# Reshaping a minibinder against HypA

The surface of HypA covered by this minibinder consisted of a helix near the N terminus, an exposed strand near the C terminus and the loops around them. The target, from a bacterium of the Terrabacteria group, is a hydrogenase maturation factor. The complexes described here were predicted, and each swap's effect on binding was judged from those models, with nothing measured.

The target sequence: MHELGIVFHIAKMVENAARQNNVKRIAKVTLEIGEVSAIVNDYLEDCWNWNAKKSELLKDSKLEIINIKAVSYCDACHKEYETVKYGKICPFCGSSNTYLLRGNEANLKEIAVYDDKINKHSKK

The starting binder, 89 residues long: MRLKILVFVSARRDGERHIFVAEFFAPADASRDEIRARSIAVAEELADEQNLTDVQISGVRYRRVPDGGVDDDPVDYEELFPEPFRPRQ

Modelled complex:
């Protein structure tokens, strides 16, 4: 399952970062998801929520998704173009000597954490 | 082949702690010292852009990627430095 595998990898990175920073609870995780990554945002969120319930660190954390436009580069005429609109063929020169420059991302961008100092003072 | 470097930056923004992830590419034969210096520079740039305080590089991870391509698979990164360090000395 594609989205679930991504969730496991991201969760591992978050857990490692939390350990390195002595963090007990995560408030929010922000991801960059490429337009042509074949990742369905709603399914990714469902997988995240399912996985997060199993972890004291991640429970009740929110997932924020930033979508990244797919852009291709033409090696023949050295121009960028929208991948989804034109595909493999450069719209400026007709060359197929092109490659995806960005838009296939599934990257961890930012983690918002709960501070231990704040947690101690928030008890009522 | 080149290295994709992830720099984990622990810092405060508006009084709350966040861990930011910045990235850069380096030659496959880049030294640890070069990557450390670049990681500091990236963390300083991020701190200026986001008005961050109490900045610490809490981790630097890497993986090998093709020169001309986009990183299209989630793949485990490896830790490059065992201890955190600060960008300003």
């Amino acid at each position: 399952m594609h989205e679930l595998g991504i969730v496991f990898h991201i969760a591992k990175m978050v857990e490692n970062a939390a350990r390195q920073n002595n963090v007990k609870r995560i408030a929010k995780v922000t991801l960059e998801i490429g337009e042509v990554s074949a990742i369905v945002n709603d399914y990714l969120e469902d997988c995240w929520n399912w996985n997060a319930k199993k972890s004291e660190l991640l429970k009740d954390s929110k997932l924020e998704i930033i979508n990244i436009k797919a852009v291709s580069y033409c090696d023949a005429c050295h121009k960028e173009y929208e991948t989804v609109k034109y595909g493999k063929i450069c719209p400026f020169c007709g060359s197929s000597n092109t490659y995806l420059l960005r838009g296939n991302e599934a990257n961890l961008k930012e983690i918002a954490v709960y501070d231990d100092k704040i947690n101690k003072h928030s008890k009522k | 082949m080149r290295l994709k470097i992830l720099v984990f930056v622990s810092a405060r923004r508006d009084g709350e702690r966040h861990i930011f992830v910045a990235e850069f590419f380096a030659p496959a034969d880049a030294s640890r010292d070069e990557i450390r210096a670049r990681s500091i520079a990236v963390a300083e740039e991020l701190a200026d852009e986001q008005n961050l305080t109490d900045v610490q590089i809490s981790g630097v991870r890497y993986r090998r990627v093709p020169d001309g391509g986009v990183d299209d698979d989630p793949v485990d990164y490896e830790e490059l430095f065992p201890e955190p360090f600060r960008p300003r000395q």

In the starting model, the binder's second strand paired with the target's exposed strand, its Arg17, Ile19 and Val21 making backbone hydrogen bonds to the target's Val113, Ile111 and Lys109. The binder's first and third strands and a long loop reached the target's helix. Each mutant was built on the working design, the best so far, and compared with it.

## The long loop and the paired strands

The first mutant had serine in place of Asp72 and leucine in place of Pro74, and it gave a predicted gain. Asp72 had rested against the target's Asn104, whereas serine found no lasting partner. Pro74 had only grazed the target's Ile6 and His9, while leucine settled against Gly5, where the absence of a side chain leaves room for a hydrophobic neighbour. The binder repositioned, and its Asp76 lost a hydrogen bond to the target's His9. Better packing by leucine was a plausible cause, but neither swap was tested alone. Both entered the working design.

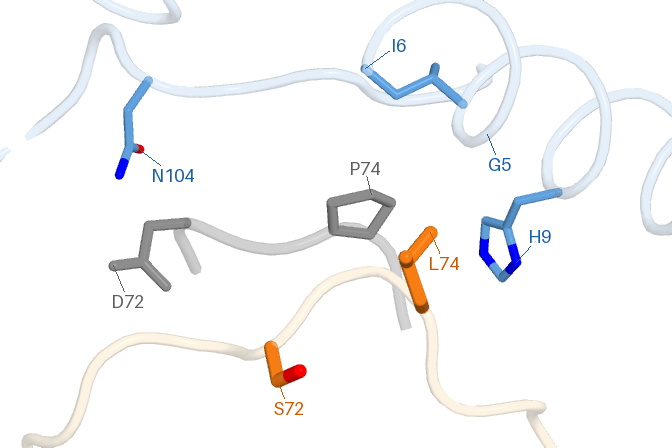
Leucine in place of Pro74 and serine in place of Asp72 near the target's Gly5, Ile6, His9 and Asn104, with old side chains gray, new ones orange and target residues blue. Throughout, dashed lines are the polar contacts of just the one model drawn; the text goes by what most predictions agree on, which may be fewer bonds.

Leucine in place of Ile19, on the second strand, caused a large predicted loss. Like isoleucine, it touched the target's Ala17, Asn21 and Ile111 and kept the backbone pairing. The binder's Ser10 lost its hydrogen bond to the target's Asn21, but the contacts hardly accounted for so large an effect. Isoleucine branches next to the backbone, which favors strands, and that shape may have fitted better between the target's helix and strand.

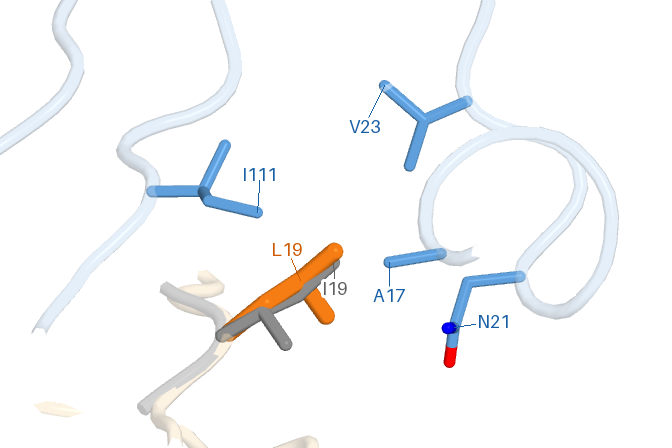
Leucine in place of Ile19, with the target's Ala17, Asn21, Val23 and Ile111.

With glutamate in place of Ala22, further along that strand, predicted binding was essentially unchanged. Alanine had no regular partner, while glutamate formed a salt bridge with the target's Lys109, and the binder's Val70 picked up the target's Asn104. Exposed salt bridges often give little net benefit, since both charges are already well solvated. Alanine stayed.

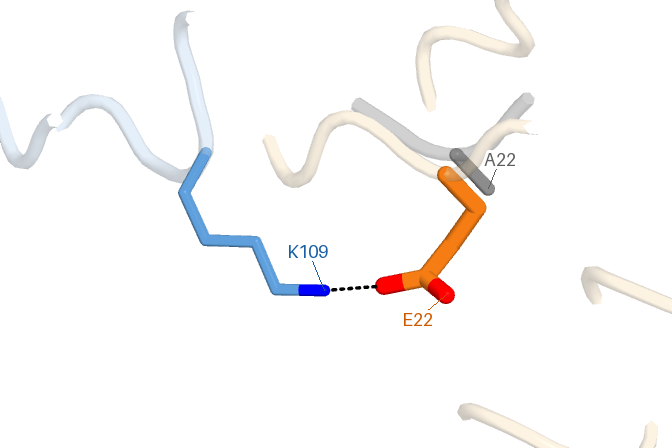
Glutamate in place of Ala22, beside the target's Lys109.

Predicted binding was much weaker with lysine in place of Arg13 and glutamate in place of Val21. On the first strand, lysine preserved arginine's salt bridge to the target's Glu110. On the second, glutamate kept the backbone bond to the target's Lys109 and the contact with Leu108, but lost valine's packing against Lys109. A charge beside a hydrophobic leucine was probably costly, though the two swaps could not be separated.

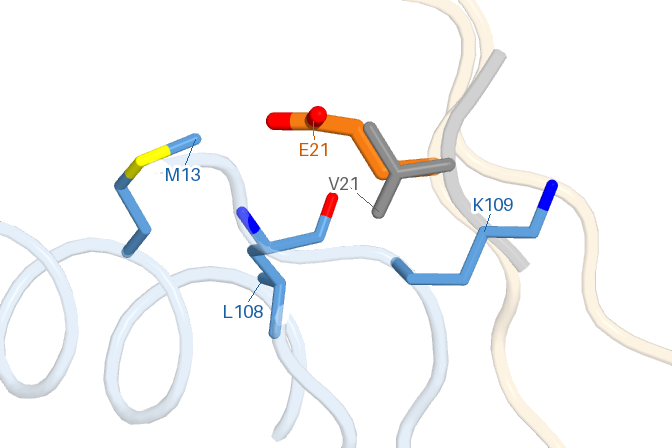
Glutamate in place of Val21, with the target's Met13, Leu108 and Lys109.

## The first strand and the edges of the sheet

Isoleucine in place of Leu6 produced a large predicted loss. Leucine had only brushed the target's Met13, and isoleucine made no consistent contact. So faint an interaction did not explain the result; the different branching may have disturbed the binder's own packing.

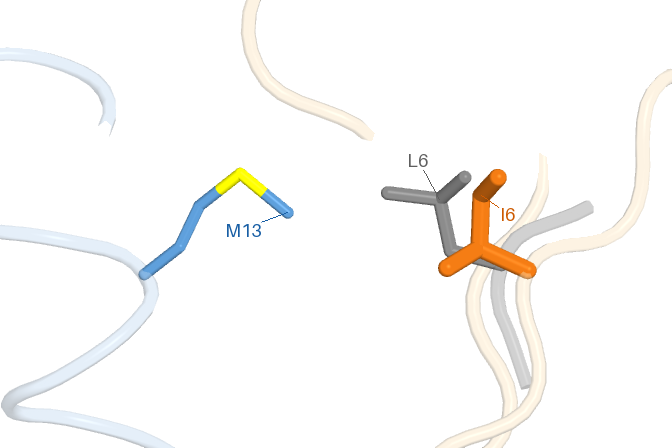
Isoleucine in place of Leu6, near the target's Met13.

Histidine in place of Arg13 made predicted binding weaker. The salt bridge to the target's Glu110 disappeared and nothing replaced it. Histidine is shorter and mostly uncharged at neutral pH, so this single swap suggested that the position needed both reach and positive charge.

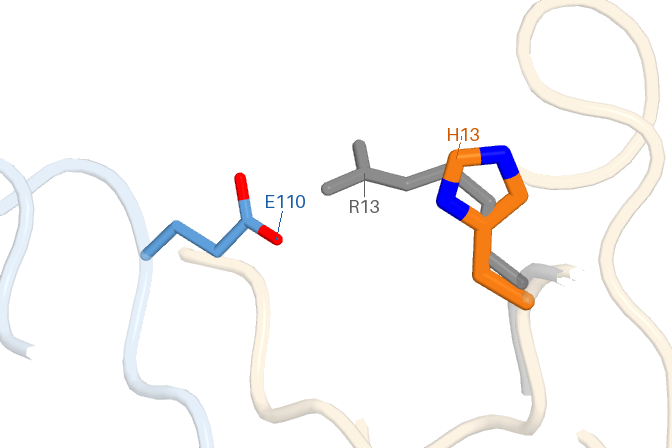
Histidine in place of Arg13, with the target's Glu110.

The next mutant combined lysine in place of Arg13 with tryptophan in place of Gly59, and the result was a predicted loss. This time lysine failed to hold the target's Glu110. On the third strand, glycine had scarcely reached the target's Gln20, whereas tryptophan lay across Asn16, Ala17 and Gln20. The binder's Asp73 and Leu74 found new contacts, but its Ile19, Asp76 and Glu79 lost their links to the target's Ala17, Lys12 and Gln20, respectively. The bulky ring may have displaced its neighbours, although the missing salt bridge could also have mattered.

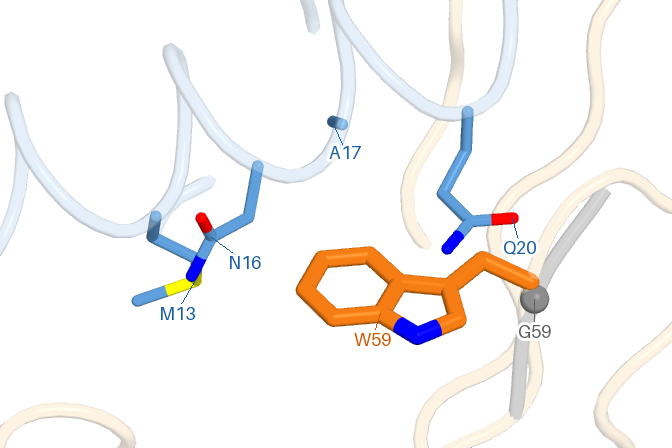
Tryptophan in place of Gly59, with the target's Met13, Asn16, Ala17 and Gln20.

Glutamine in place of Arg17, together with aspartate in place of Glu79, left predicted binding about level. Glutamine lay against the target's Val113 as arginine had, and made a backbone hydrogen bond to it, an interaction that needs no charged side chain. In the long loop, the shorter aspartate gave up glutamate's hydrogen bond to the target's Gln20. Neither swap was kept.

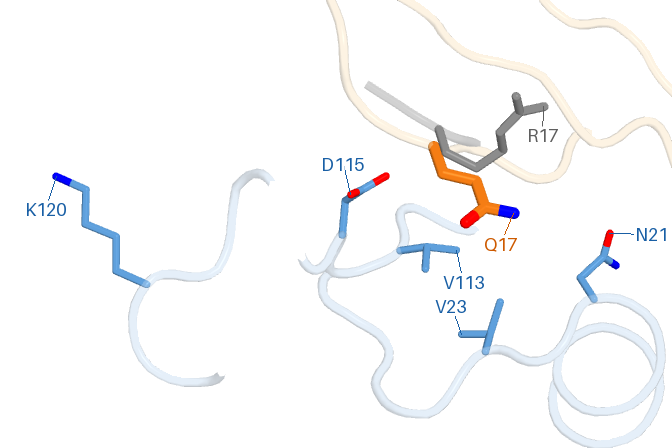
Glutamine in place of Arg17, with the target's Asn21, Val23, Val113, Asp115 and Lys120.

## Along the long loop

On its own, aspartate in place of Glu79 also made no real predicted difference. The hydrogen bond to the target's Gln20 again dwindled to a faint touch, suggesting that it contributed little. The working design kept glutamate.

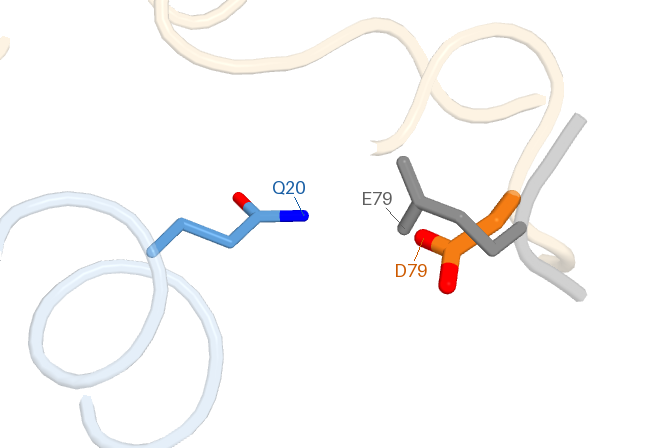
Aspartate in place of Glu79, beside the target's Gln20.

With arginine in place of Gly68, predicted binding was stronger. Glycine had made no lasting contact, but arginine formed a salt bridge with the target's Asp75 and lay against Tyr99. Its long chain and flat, charged tip suit an acid and an aromatic ring side by side. The binder's Val70 also gained contacts with the target's Leu100, Arg102 and Asn104, so arginine probably helped seat this whole stretch of loop. It joined the working design.

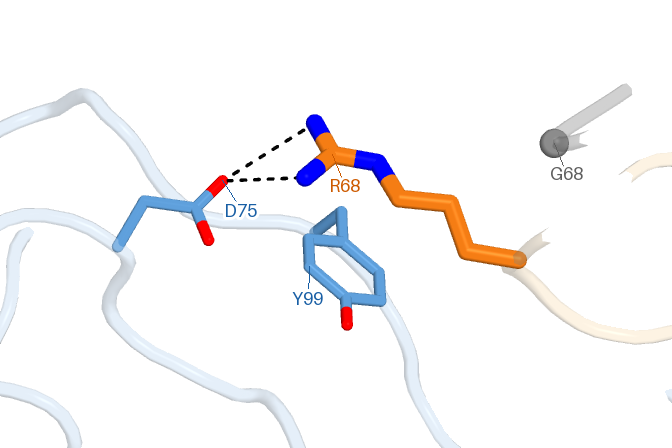
Arginine in place of Gly68, with the target's Asp75 and Tyr99.

Arginine in place of Lys4 and glycine in place of Asp71 brought neither a predicted gain nor a loss. Position 4, on the first strand, only skimmed the target's Asn107 with either side chain, and position 71 traded a marginal contact with Glu105 for one with Asn107. The binder's Asp73 reached the target's His9, Met13 and Asn107, while its Leu74 left Gly5. The loop seemed to have rearranged without net benefit, and the pair was dropped.

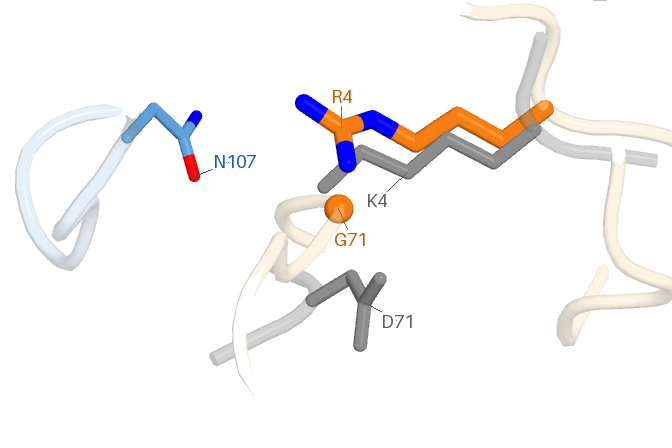
Arginine in place of Lys4 and glycine in place of Asp71, near the target's Asn107.

Predicted binding held steady with glutamine in place of Gly59. Reaching further than glycine, it hydrogen-bonded to the target's Asn16 and leaned on Gln20, but the binder's Glu79 lost its bond to Gln20. The site evidently had room for a slender polar side chain without rewarding it, and glycine remained.

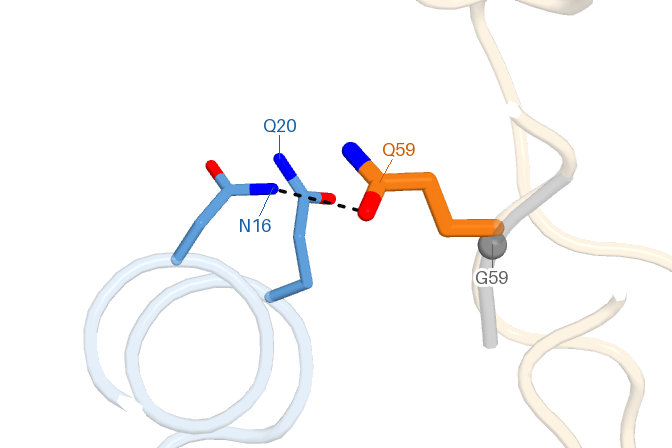
Glutamine in place of Gly59, with the target's Asn16 and Gln20.

Tyrosine in place of Leu74 with aspartate in place of Glu79 led to a predicted loss. Leucine had by now been covering the target's Gly5, Ile6 and His9; tyrosine lay against His9 and Met13 instead, and aspartate lost touch with Gln20. The binder moved, and its Val70 came away from the target's Leu100, Arg102 and Asn104. Since aspartate alone had been neutral earlier, the likelier cause was a ring too large for leucine's niche.

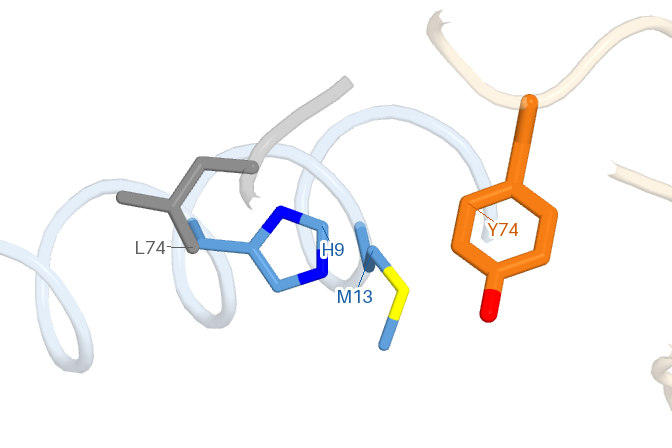
Tyrosine in place of Leu74 near the target's His9 and Met13, with the old binder superimposed on the new pose.

## The binder's helix and the rim of the interface

Aspartate in place of Glu34 had no appreciable predicted effect and was not retained. This position, in the binder's helix, engaged the target with neither acid.

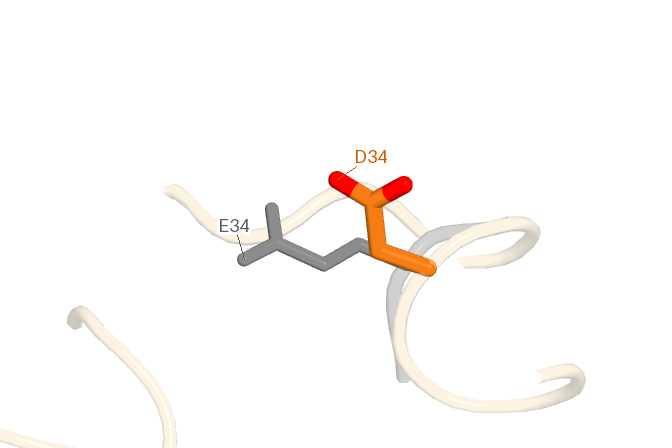
Aspartate in place of Glu34, with no target residue close enough to draw.

A mutant with glycine in place of Glu16 and glycine in place of Asp71 was predicted to bind about as well as the working design. Position 16, on the second strand, went from no regular contact to a glancing one with the target's Ile118, and position 71 lost its faint touch on Glu105. The binder's Val70 and Leu74 let go of the target's Glu105 and Gly5, respectively. Both acids appeared dispensable, but the swaps were not adopted.

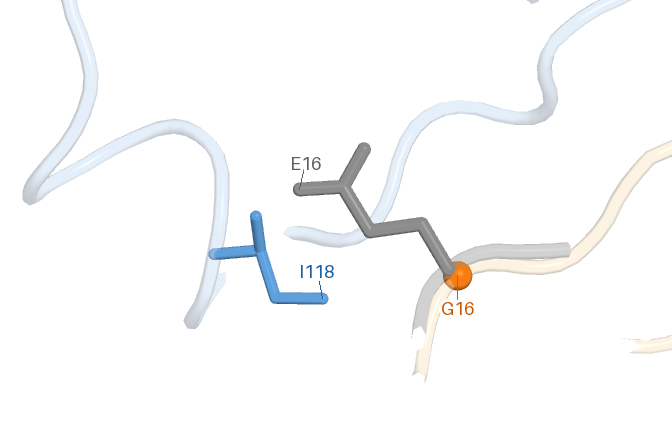
Glycine in place of Glu16, near the target's Ile118.

Alanine in place of Asp33 left predicted binding where it was. Neither residue at this helix position had a partner on the target, and aspartate stayed.

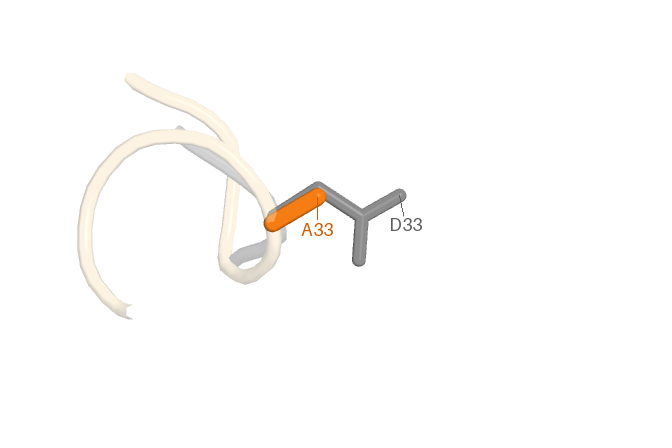
Alanine in place of Asp33, with no target residue near enough to show.

Glutamine in place of Gly59 combined with threonine in place of Gly69 gave weaker predicted binding. Glutamine again bonded to the target's Asn16, and the binder's Glu79 again lost Gln20. Gly69 had lightly touched the target's Tyr99 and Leu100, which threonine did not. Further along, the binder's Ser72 met the target's Glu105, and its Leu74 slid from Gly5 toward Ile10 and Ala106. Because glutamine alone had been neutral, threonine was the stronger suspect, perhaps restricting a backbone that needed glycine's freedom.

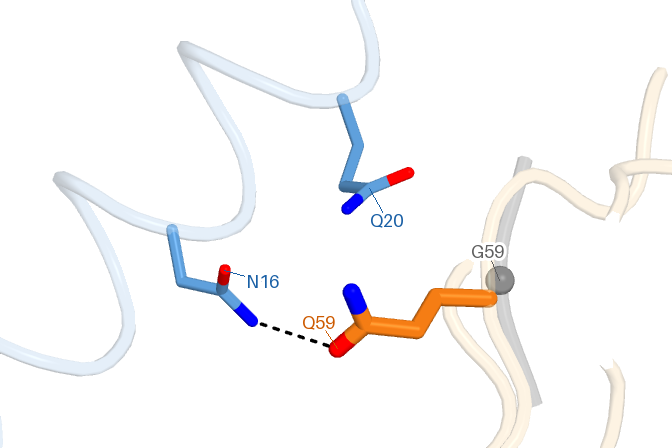
Glutamine in place of Gly59, beside the target's Asn16 and Gln20.

With isoleucine in place of Ser10, on the first strand, predicted binding was much the same. A hydrogen bond to the target's Asn21 became a packing contact with that residue, apparently an even exchange. Serine was kept.

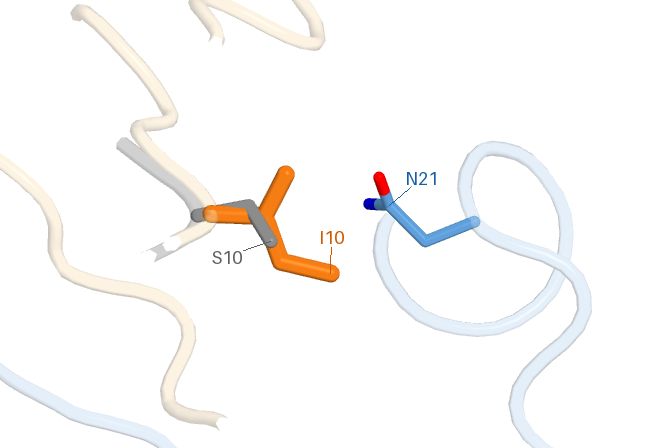
Isoleucine in place of Ser10, with the target's Asn21.

## The whole interface

The best design carried arginine in place of Gly68, serine in place of Asp72 and leucine in place of Pro74. Its predicted binding was much stronger than that of the starting binder, and its interface was modelled with confidence.

Its sequence: MRLKILVFVSARRDGERHIFVAEFFAPADASRDEIRARSIAVAEELADEQNLTDVQISGVRYRRVPDRGVDSDLVDYEELFPEPFRPRQ

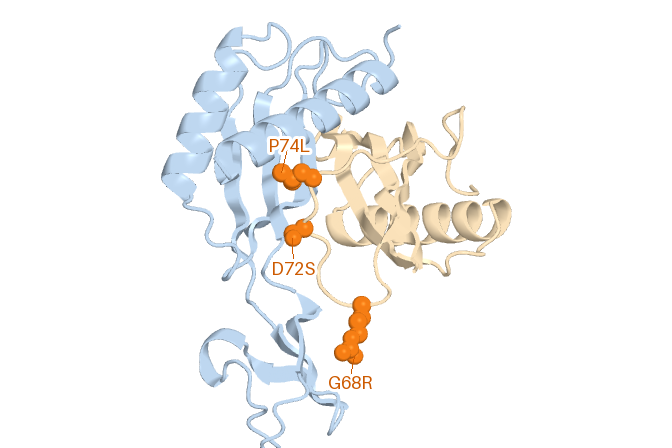
The whole final complex, with the target pale blue, the binder pale orange and the side chains that differ from the start as orange spheres.

The predictions favored a binder that paired with the target's strand from Lys109 to Val113 and held it with closely fitted side chains: isoleucine at binder position 19 between helix and strand, probably a small hydrophobic residue such as valine at 21, and arginine at 13 reaching the target's Glu110. Leucine was preferred to isoleucine at binder position 6.

In the long loop, they favored arginine at 68 against the target's Asp75 and Tyr99, probably glycine at 69, and a medium aliphatic side chain at 74, accompanied here by serine at 72, over the start of the target's helix. Added polar contacts from binder positions 22 and 59 brought no predicted gain. The swaps to avoid were altered branching at 6 or 19, histidine at 13 and, on the less certain evidence of paired swaps, an acid at 21, threonine at 69 and large aromatic rings at 59 or 74.